Target, a polymerase nucleotidyl transferase domain-containing protein: MDKKLVLRRFADDVINLLGTSLVKIILYGSYARGDFHENSDMDVMILTSLDDDGIRKIENSVYDIASDYELSENVHISVSIKNIDHFNYWLGALPYYDNVEKEGIVLVG

Starting antibody Fv (numbered sequentially along chains H: and L:, with target residues unprefixed): VH: QVQLQQSGAELVRPGTSVKISCKASGYDKDFSFIGWVKQRPGHGLEWIGDIEIFSGETNYNEKFKGKATLTADTSSSTAYMQLSSLTSEDSAVYFCATIKQSDIYWGQGTTLTVSS VL: DIQMTQSSSSFSVSLGDRTTITCKASEDINKRVAWFQQKPGNAPRLLISGASTLATGVPSRFSGSGSGKDYTLSITSLQTEDVATYYCQQNYKYPFTFGGGTKLEIK

A model of the two together, with the target as the first chain:
């Protein structure tokens, strides 16, 4: 299956799961830069208004969605779920978050 | 809650390498970031670098490029720091730490002694 | 790199007194300052983030303030368990950097 279509379906599933608590979904890393290899993961960051406890309650459901695409489509999606305030606090200071912001392709939001 | 458990103290000869581990309990997908800090008497605390466990992406303080190499094993929730070409300047206590929201959680520290 | 300077390496203070520890950055760091407490043989403990936000579980006798380049950690009603070394850290620009530390001792 086309990897763009897999990402769209994944994003739609996350929208359905998180509803109004979803702020953004960002593709980053080698797939966003265009320097990926055949075995590279598609790195996805989900930004949410949920706090740590809220994230803990839903994170396994998100990981299960990603695993299902890995099993059915042989597409590896590496998911990072972050609170939006946490991301904004460290933006400008942590190169990891700066790279997500600079290189990322917004899928939702 | 997060707990970070580091490997034990190391006594090594100059010119060798050492690998320090940092195992996260409660890492079961709650957070993905491990930073490393060096503490030497008279030199205070220095940020070495950090690793995003899930993606494997690393960032280094320029001072430690070539000295420190950060890796991770997601299956065991363990981050590693390898220090190469050891000298007496590398004798220190090394901490791993993680950032969760604005809070920071620290490992217990690993004392490295490089003996001539 | 941003230099963080703690002008005093040590203070001797009486129990129950108020004390302040200062930290100066080499450039404006927009309140991106953390304060840590460290006791011998232990890892640092976060006290204050964002210059003034008290970390979870930290007693209210600790407080932080400051803006621009100049930041302060205050301890009121000093307790015996407050004997430690205190570090400021900027997290405005990578790499993060720490002050040299201020050791707090009881008279």
């Amino acid at each position: 299956m086309d990897k763009k279509l897999v990402l769209r379906r994944f994003a739609d599933d996350v929208i359905n799961l998180l509803g109004t608590s979803l702020v953004k979904i960002i593709l980053y890393g080698s797939y966003a830069r265009g320097d990926f290899h055949e075995n590279s993961d598609m790195d996805v960051m989900i930004l949410t208004s949920l706090d740590d406890d809220g994230i803990r309650k839903i994170e396994n459901s998100v990981y299960d969605i990603a695993s299902d695409y890995e099993l059915s489509e042989n597409v590896h999606i590496s998911v990072s779920i972050k609170n939006i305030d946490h991301f904004n606090y460290w933006l400008g200071a942590l190169p990891y978050y700066d790279n997500v912001e600079k290189e990322g392709i917004v899928l939702v939001g | 809650q997060v707990q970070l458990q580091q490997s034990g103290a190391e006594l090594v000869r100059p010119g060798t390498s050492v690998k320090i581990s940092c195992k996260a309990s409660g890492y079961d997908k709650d957070f993905s970031f491990i930073g490393w800090v060096k503490q030497r008497p008279g030199h205070g605390l220095e940020w070495i670098g950090d690793i995003e466990i899930f993606s494997g992406e690393t960032n280094y303080n320029e001072k430690f490029k070539g000295k420190a190499t950060l890796t991770a094993d997601t299956s065991s929730s363990t981050a590693y720091m390898q220090l190469s070409s050891l000298t007496s300047e590398d004798s220190a206590v090394y901490f791993c730490a993680t950032i969760k929201q604005s809070d920071i959680y620290w490992g217990q520290g690993t004392t490295l002694t490089v003996s001539s | 790199d941003i230099q963080m300077t703690q002008s005093s390496s040590s203070f001797s203070v009486s129990l129950g007194d108020r004390t302040t520890i200062t930290c100066k950055a080499s450039e404006d760091i927009n309140k991106r300052v953390a304060w840590f407490q460290q006791k011998p043989g232990n890892a640092p403990r976060l006290l204050i983030s964002g210059a003034s936000t008290l970390a979870t579980g930290v007693p209210s006798r600790f407080s932080g303030s400051g803006s621009g380049k100049d930041y302060t950690l205050s301890i009121t009603s000093l307790q015996t368990e407050d004997v430690a070394t205190y570090y400021c850290q900027q997290n405005y620009k990578y790499p993060f950097t720490f002050g040299g530390g201020t050791k707090l001792e009881i008279k």

All structures and binding outcomes below were computed, not measured.

## Mutant 1: CDRs H2, L1 and L2

H:N59D, L:R32L and L:G50S together: a large predicted impairment. In the starting design, H:Asn59 had rested on Pro95, while the L:Arg32 side chain and L:Gly50 backbone had held Tyr89. The mutant could not be placed reliably, so its contacts were unknown. The starting design remained the current lead.

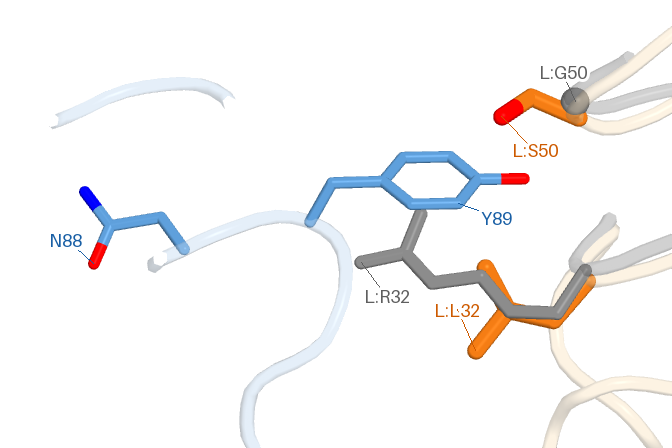
L:R32L and L:G50S overlaid on the earlier pose near Asn88 and Tyr89, with old side chains gray, new ones orange and target residues blue. These views use one predicted model apiece and draw its polar contacts as dashes; a bond that most other predictions lack is treated as absent in the text.

## Mutant 2: CDRs H2, L2 and L3

H:E57D, L:G50L, L:Y92D and L:Y94V were predicted to make the binder less sticky, and were dropped. No dependable pose emerged. Aspartate kept the negative charge that had sat near Asp43, and valine removed a ring that had touched Pro95, but neither could be blamed individually.

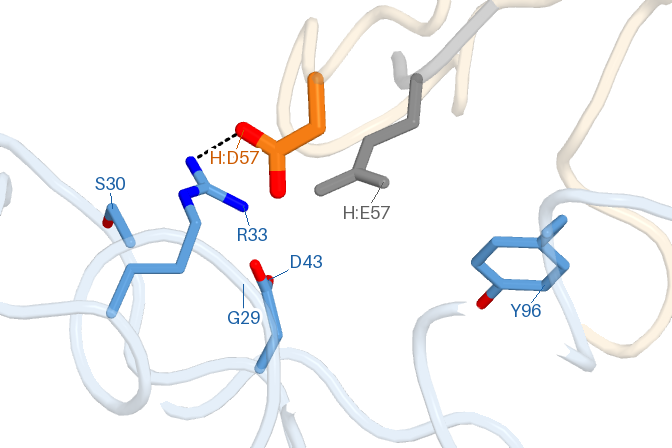
H:E57D with target Gly29, Ser30, Arg33, Asp43 and Tyr96.

## Mutant 3: CDRs H1 and H2

In the H:D28S, H:F31N, H:F54S and H:E57Y variant, the predicted interaction was greatly strengthened. H:Ser28 hydrogen-bonded to Glu59 and H:Tyr57 lay against Tyr96, replacing acids that had probably been repelled by Glu59 and Asp43. H:Asn31 bonded to Asp52, where phenylalanine had found no steady partner.

H:Ser54 gave up packing against Ser78 and Val79. Elsewhere, H:Glu52 gained a salt bridge to Lys82, while L:Gly50 lost its bond to Tyr89. This became the current lead.

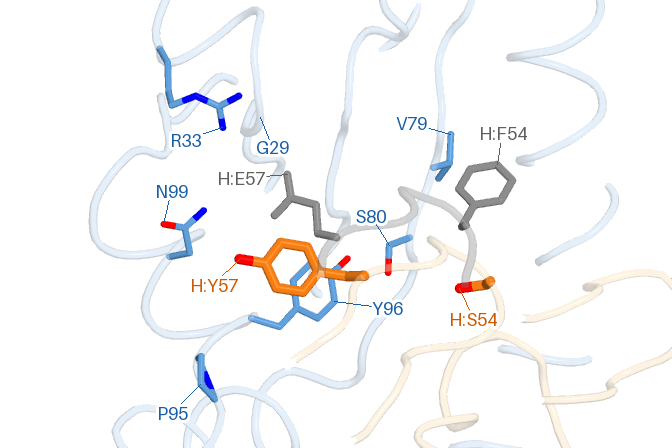
H:E57Y and H:F54S with target Val79, Ser80, Pro95 and Tyr96.

## Mutant 4: the heavy CDRs and L3

H:F33M, H:D50Y, H:Q101A and L:N91E together: a predicted wash. Methionine kept phenylalanine's contacts with Leu94, Tyr96 and Tyr97, and alanine still touched Tyr89. H:Tyr50 newly reached Leu94 through Tyr96, and L:Glu91 hydrogen-bonded to Tyr89. The added contacts brought no net benefit, and the current lead stayed.

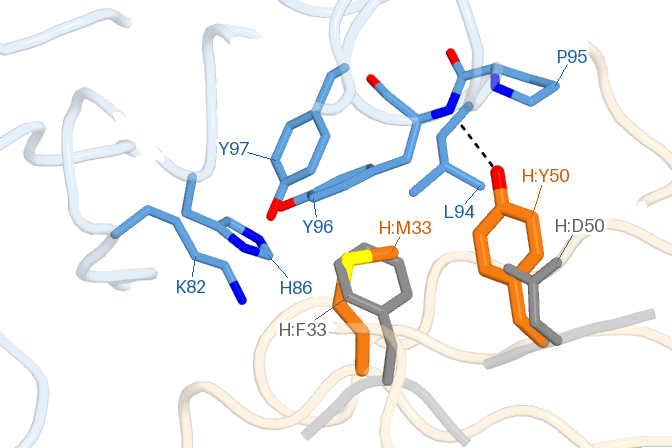
H:F33M and H:D50Y with target Leu94, Pro95, Tyr96 and Tyr97.

## Mutant 5: three reversions

H:S28D, H:N31F and H:Y57E rendered the modelled binder less sticky and were discarded. Acids again sat near Glu59 and Asp43, and H:Phe31 exchanged the Asp52 hydrogen bond for contact with Ile55. Since H:Ser54 remained, that mutation alone could not account for the whole gain in mutant 3.

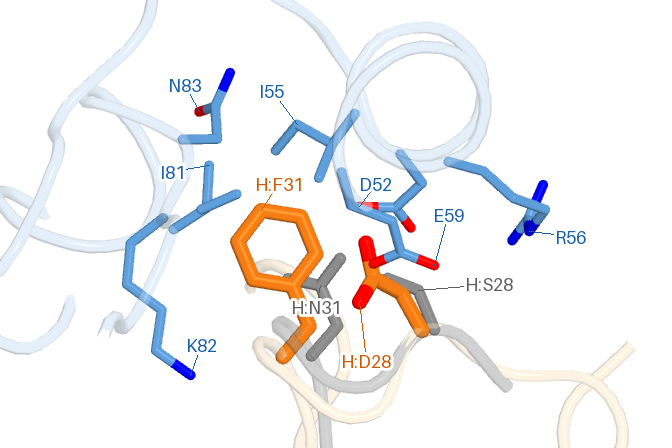
H:N31F and H:S28D with target Asp52, Ile55 and Glu59.

## Mutant 6: CDRs H1, H2 and L3

In the H:S28L, H:Y57R, L:K93H and L:F96W variant, the computed interaction was weakened. Leucine could not replace serine's hydrogen bond to Glu59, and H:Phe33 left Leu94. H:Arg57 still met Tyr96, L:His93 stayed peripheral, and L:Trp96 added a bond to the Ala93 backbone, apparently too little to compensate. None was kept.

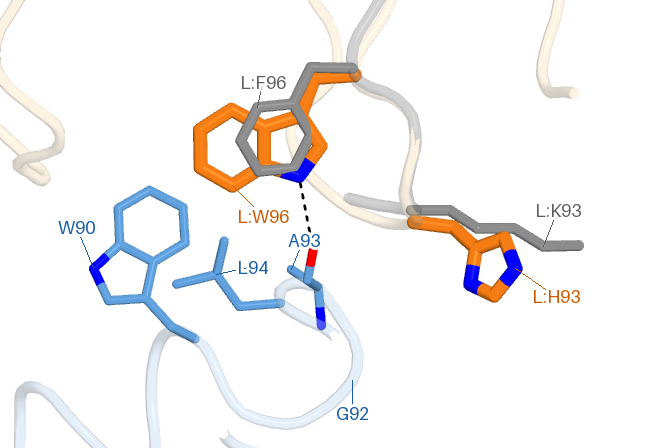
L:F96W and L:K93H with target Trp90, Gly92, Ala93 and Leu94.

## Mutant 7: CDRs H2 and L3

H:N59Q, L:Y92S and L:Y94L together: a severe predicted impairment, so none was retained. H:Asn59 and L:Tyr94 had both contacted Pro95, whereas L:Tyr92 had only grazed the target. Reshaping both neighbours of the rigid proline may have spoiled the fit, but there was no trustworthy pose to check.

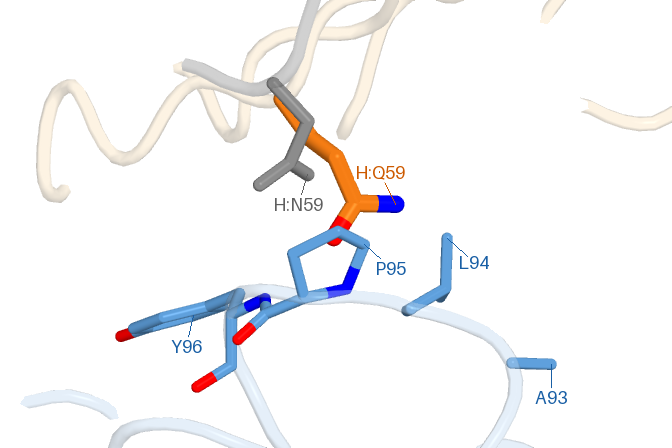
H:N59Q overlaid on the earlier pose near target Ala93 through Tyr96.

## Mutant 8: CDRs H1, H2 and L3

H:S28Y, H:S54A, L:Y92M and L:F96Y were predicted to leave the binder less sticky. H:Tyr28 lost the Glu59 hydrogen bond, H:Ala54 lost a faint contact with Ser80, and L:Met92 remained marginal. L:Tyr96 bonded to the Ala93 backbone but left Leu94. As in mutant 6, that bond seemed not to repay the losses, and the current lead stood.

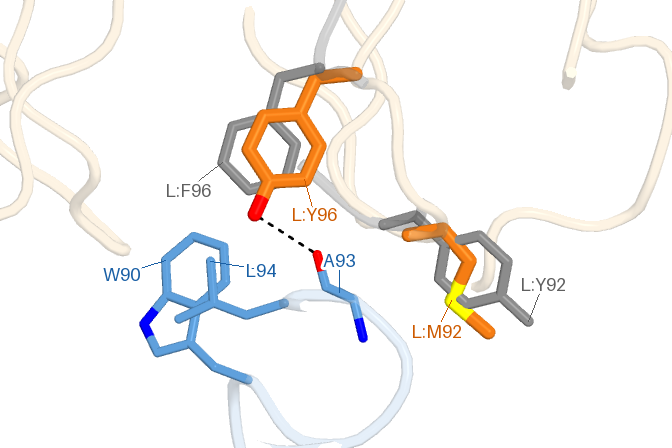
L:F96Y and L:Y92M with target Trp90, Ala93 and Leu94.

## Mutant 9: leucine at H:59

In the H:N59L variant, the predicted interaction was weakened, and asparagine was kept. Leucine, similar in size but nonpolar, still touched Pro95, and L:Tyr94 even gained contacts with Ala93 and Leu94. The contacts did not explain the decline.

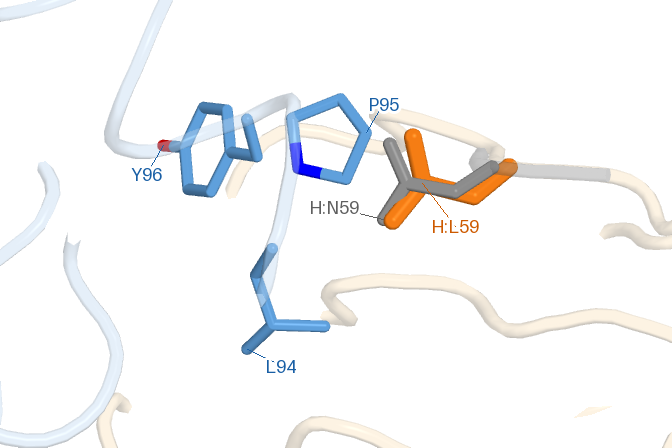
H:N59L with target Leu94, Pro95 and Tyr96.

## Mutant 10: the heavy CDRs

H:S28G, H:E52Q, H:N59Q and H:I99M together: a large computed impairment. The set removed the hydroxyl bonded to Glu59 and the charge paired with Lys82, and altered side chains touching Pro95, Trp90 and Leu94. Without a credible pose, the cause stayed open. The current lead was unchanged.

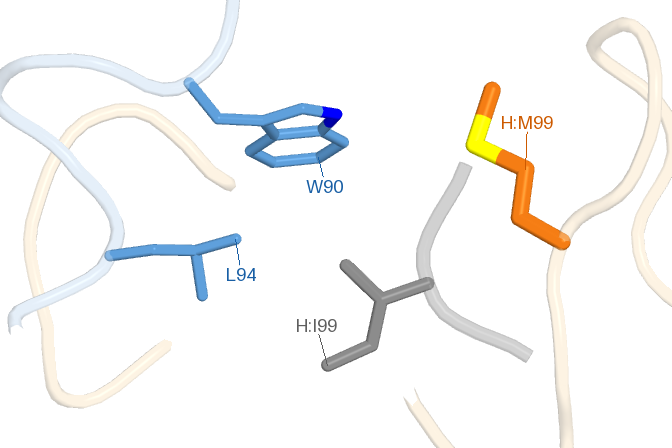
H:I99M overlaid on the earlier pose near target Trp90 and Leu94.

## Mutant 11: arginine at H:57

H:Y57R made the modelled binder less sticky and was dropped. Where tyrosine had lain against Tyr96, arginine bonded to Asn99 and paired with Glu103, but also approached the target's positive Arg33. The pose shifted, breaking the links from H:Ser28 to Glu59 and from H:Glu52 to Lys82. These costs probably outweighed the new contacts, including a salt bridge from H:Asp30 to Lys82.

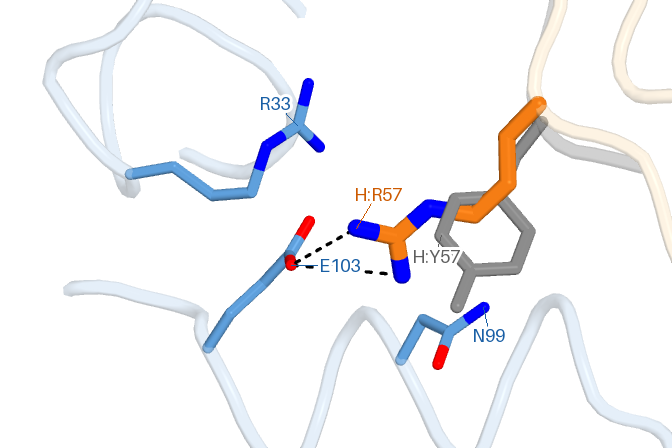
H:Y57R with target Arg33, Asn99 and Glu103, the old binder overlaid on the new pose.

## Mutant 12: serine at H:30

In the H:D30S variant, the predicted interaction was strengthened. Serine gave up aspartate's bond to the Ile81 backbone but stayed in contact with Ile81 and Lys82, and added hydrogen bonds to Glu59 and Tyr63. H:Ser28 switched from Glu59 to Asp52. A small neutral donor probably suited this acidic patch better than a carboxylate. This became the current lead.

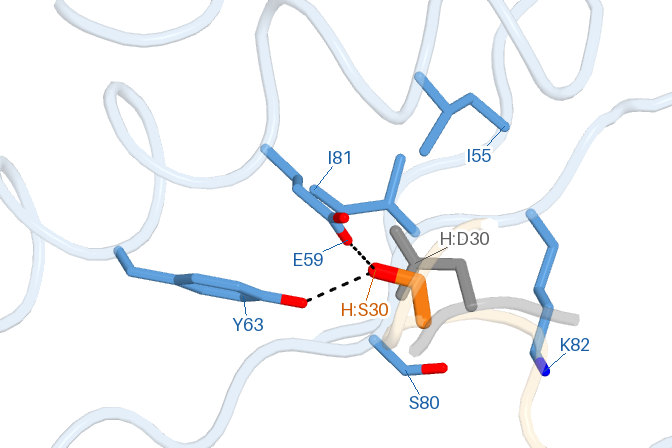
H:D30S with target Glu59, Tyr63, Ile81 and Lys82.

## Mutant 13: leucine at H:59 with H:Ser30

H:N59L on the new background: a large predicted impairment. Pro95 contact again survived, but H:Ser28 lost its bonds to Asp52 and H:Tyr57 left Asn99. Asparagine, which was retained, may have helped position the binder, although its own contacts did not show how.

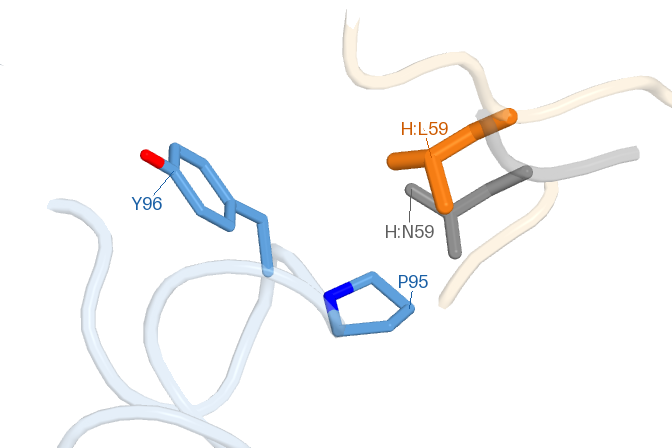
H:N59L with target Pro95 and Tyr96.

## Mutant 14: isoleucine at H:33

H:F33I left the modelled binder about as sticky as before and was not adopted. Isoleucine touched Tyr97 instead of Leu94, which H:Ile99 picked up. Along with mutant 4, this suggested that a nonaromatic hydrophobic side chain could serve here.

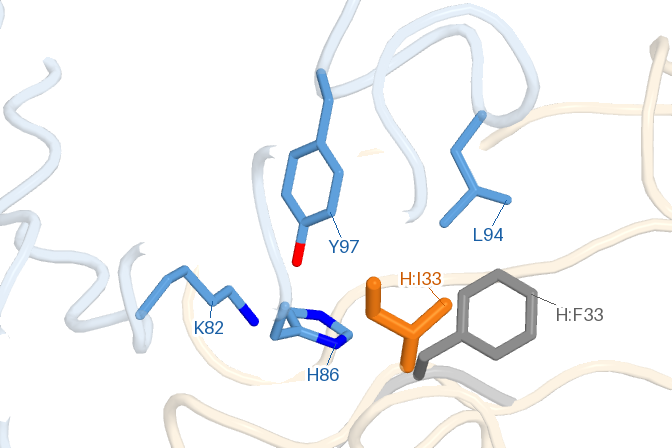
H:F33I with target Lys82, His86, Leu94 and Tyr97.

## Mutant 15: the heavy CDRs and L3

In the H:S30L, H:N59F, H:Q101L and L:F96I variant, the computed interaction was weakened. H:Leu30 lost the hydrogen bonds to Glu59, Tyr63 and Lys82, and H:Leu101 those to Asn83, His86 and Trp90. The smaller L:Ile96 only skimmed Trp90 and Ala93. H:Phe59 reached Tyr96 as well as Pro95, but the losses probably dominated. The set was discarded.

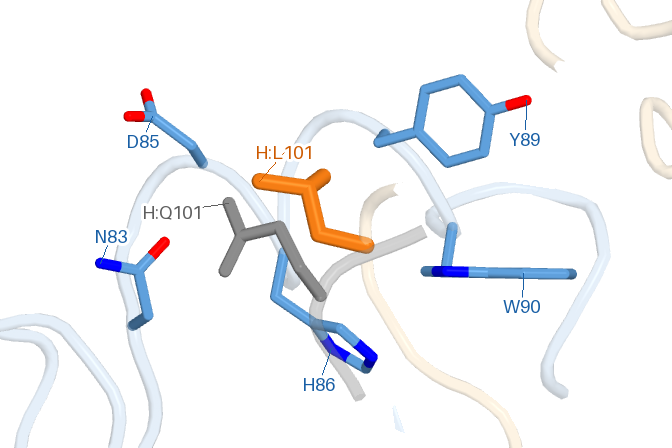
H:Q101L with target Asn83, His86, Tyr89 and Trp90.

## Mutant 16: CDRs H1 and L1

H:K29F, H:I34M and L:R32K together: a predicted improvement. L:Lys32 kept arginine's packing against Tyr89 and added a hydrogen bond to its backbone. Neither H:Phe29 nor H:Met34 steadily touched the target, and the H:Lys29 backbone bond to Glu59 was gone.

The two heavy-chain mutations may have rearranged their loop, since H:Gly26 now bonded to Arg56, and H:Ser28 and H:Asn31 to Glu59. No single mutation could be credited, and all three entered the current lead.

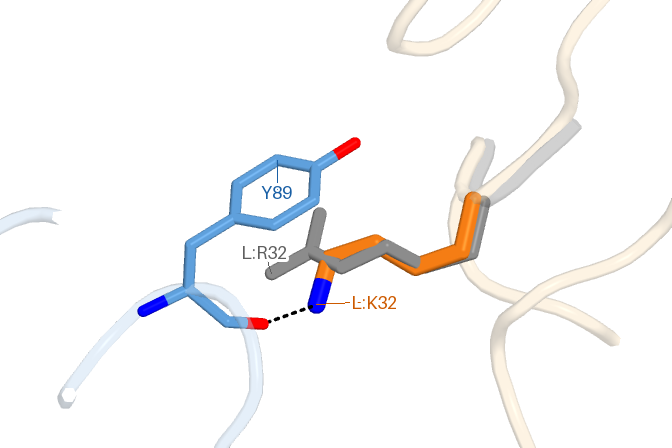
L:R32K with target Tyr89.

## Mutant 17: CDRs H1 and H2

H:S30W, H:N31R and H:Y57F were predicted to render the binder less sticky, and were not kept. H:Trp30 engaged Glu59 and H:Arg31 formed salt bridges with Asp52 and Glu59, but asparagine's bonds to Tyr63 and Ile81 disappeared, as did those from H:Gly26 and H:Ser28. H:Phe57 kept its packing but lacked the hydroxyl for bonding to Asn99. Added bulk may have disrupted the loop's polar network.

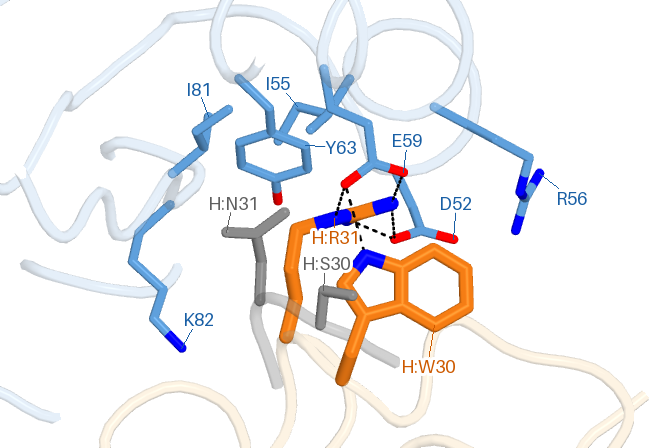
H:N31R and H:S30W with target Asp52, Glu59, Tyr63 and Ile81.

## The resulting design

Mutant 16 was the best overall, with far better predicted binding than the start and a confidently modelled interface. It carried H:D28S, H:K29F, H:D30S, H:F31N, H:I34M, H:F54S, H:E57Y and L:R32K.

Its sequence: VH: QVQLQQSGAELVRPGTSVKISCKASGYSFSNSFMGWVKQRPGHGLEWIGDIEISSGYTNYNEKFKGKATLTADTSSSTAYMQLSSLTSEDSAVYFCATIKQSDIYWGQGTTLTVSS VL: DIQMTQSSSSFSVSLGDRTTITCKASEDINKKVAWFQQKPGNAPRLLISGASTLATGVPSRFSGSGSGKDYTLSITSLQTEDVATYYCQQNYKYPFTFGGGTKLEIK

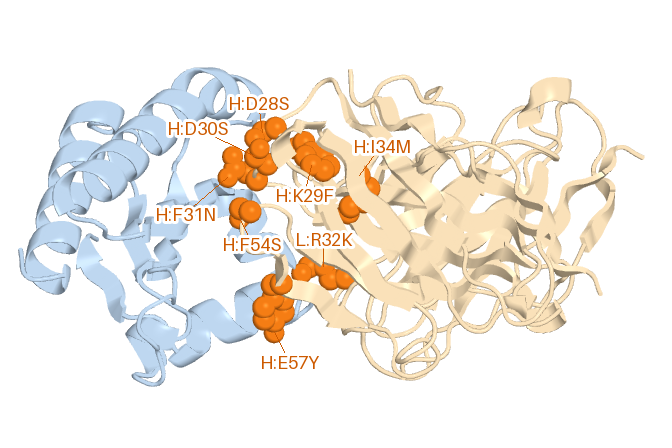
The final complex, with the target pale blue, the binder pale orange and side chains changed from the start as orange spheres.

## What the target favored

Facing the acidic patch of Asp52 and Glu59, the predictions favored small, neutral hydrogen-bonding residues: H:Ser28, H:Ser30 and H:Asn31. Only H:D30S was shown to help alone, and in the final pose H:Asn31 had taken over most of that position's contacts. In CDR-H2, the favored arrangement paired H:Glu52 with Lys82, H:Ser54 with Ser80, H:Tyr57 with Tyr96 and Asn99, and H:Asn59 with Pro95.

The largely hydrophobic stretch from Tyr89 to Tyr97 was covered by nonpolar and aromatic side chains, notably H:Phe33, H:Ile99, L:Tyr94 and L:Phe96, with hydrogen bonds from H:Gln101 and L:Lys32 at its edge. H:33 also tolerated isoleucine.

The predictions argued against acids or bulky residues at H:28 and H:30, a charge of either sign at H:57, and every replacement tried for H:Asn59 or L:Tyr94. Much of that evidence came from combined mutations, so the firmest cases to avoid were those tested singly: aspartate at H:30, arginine at H:57 and leucine at H:59.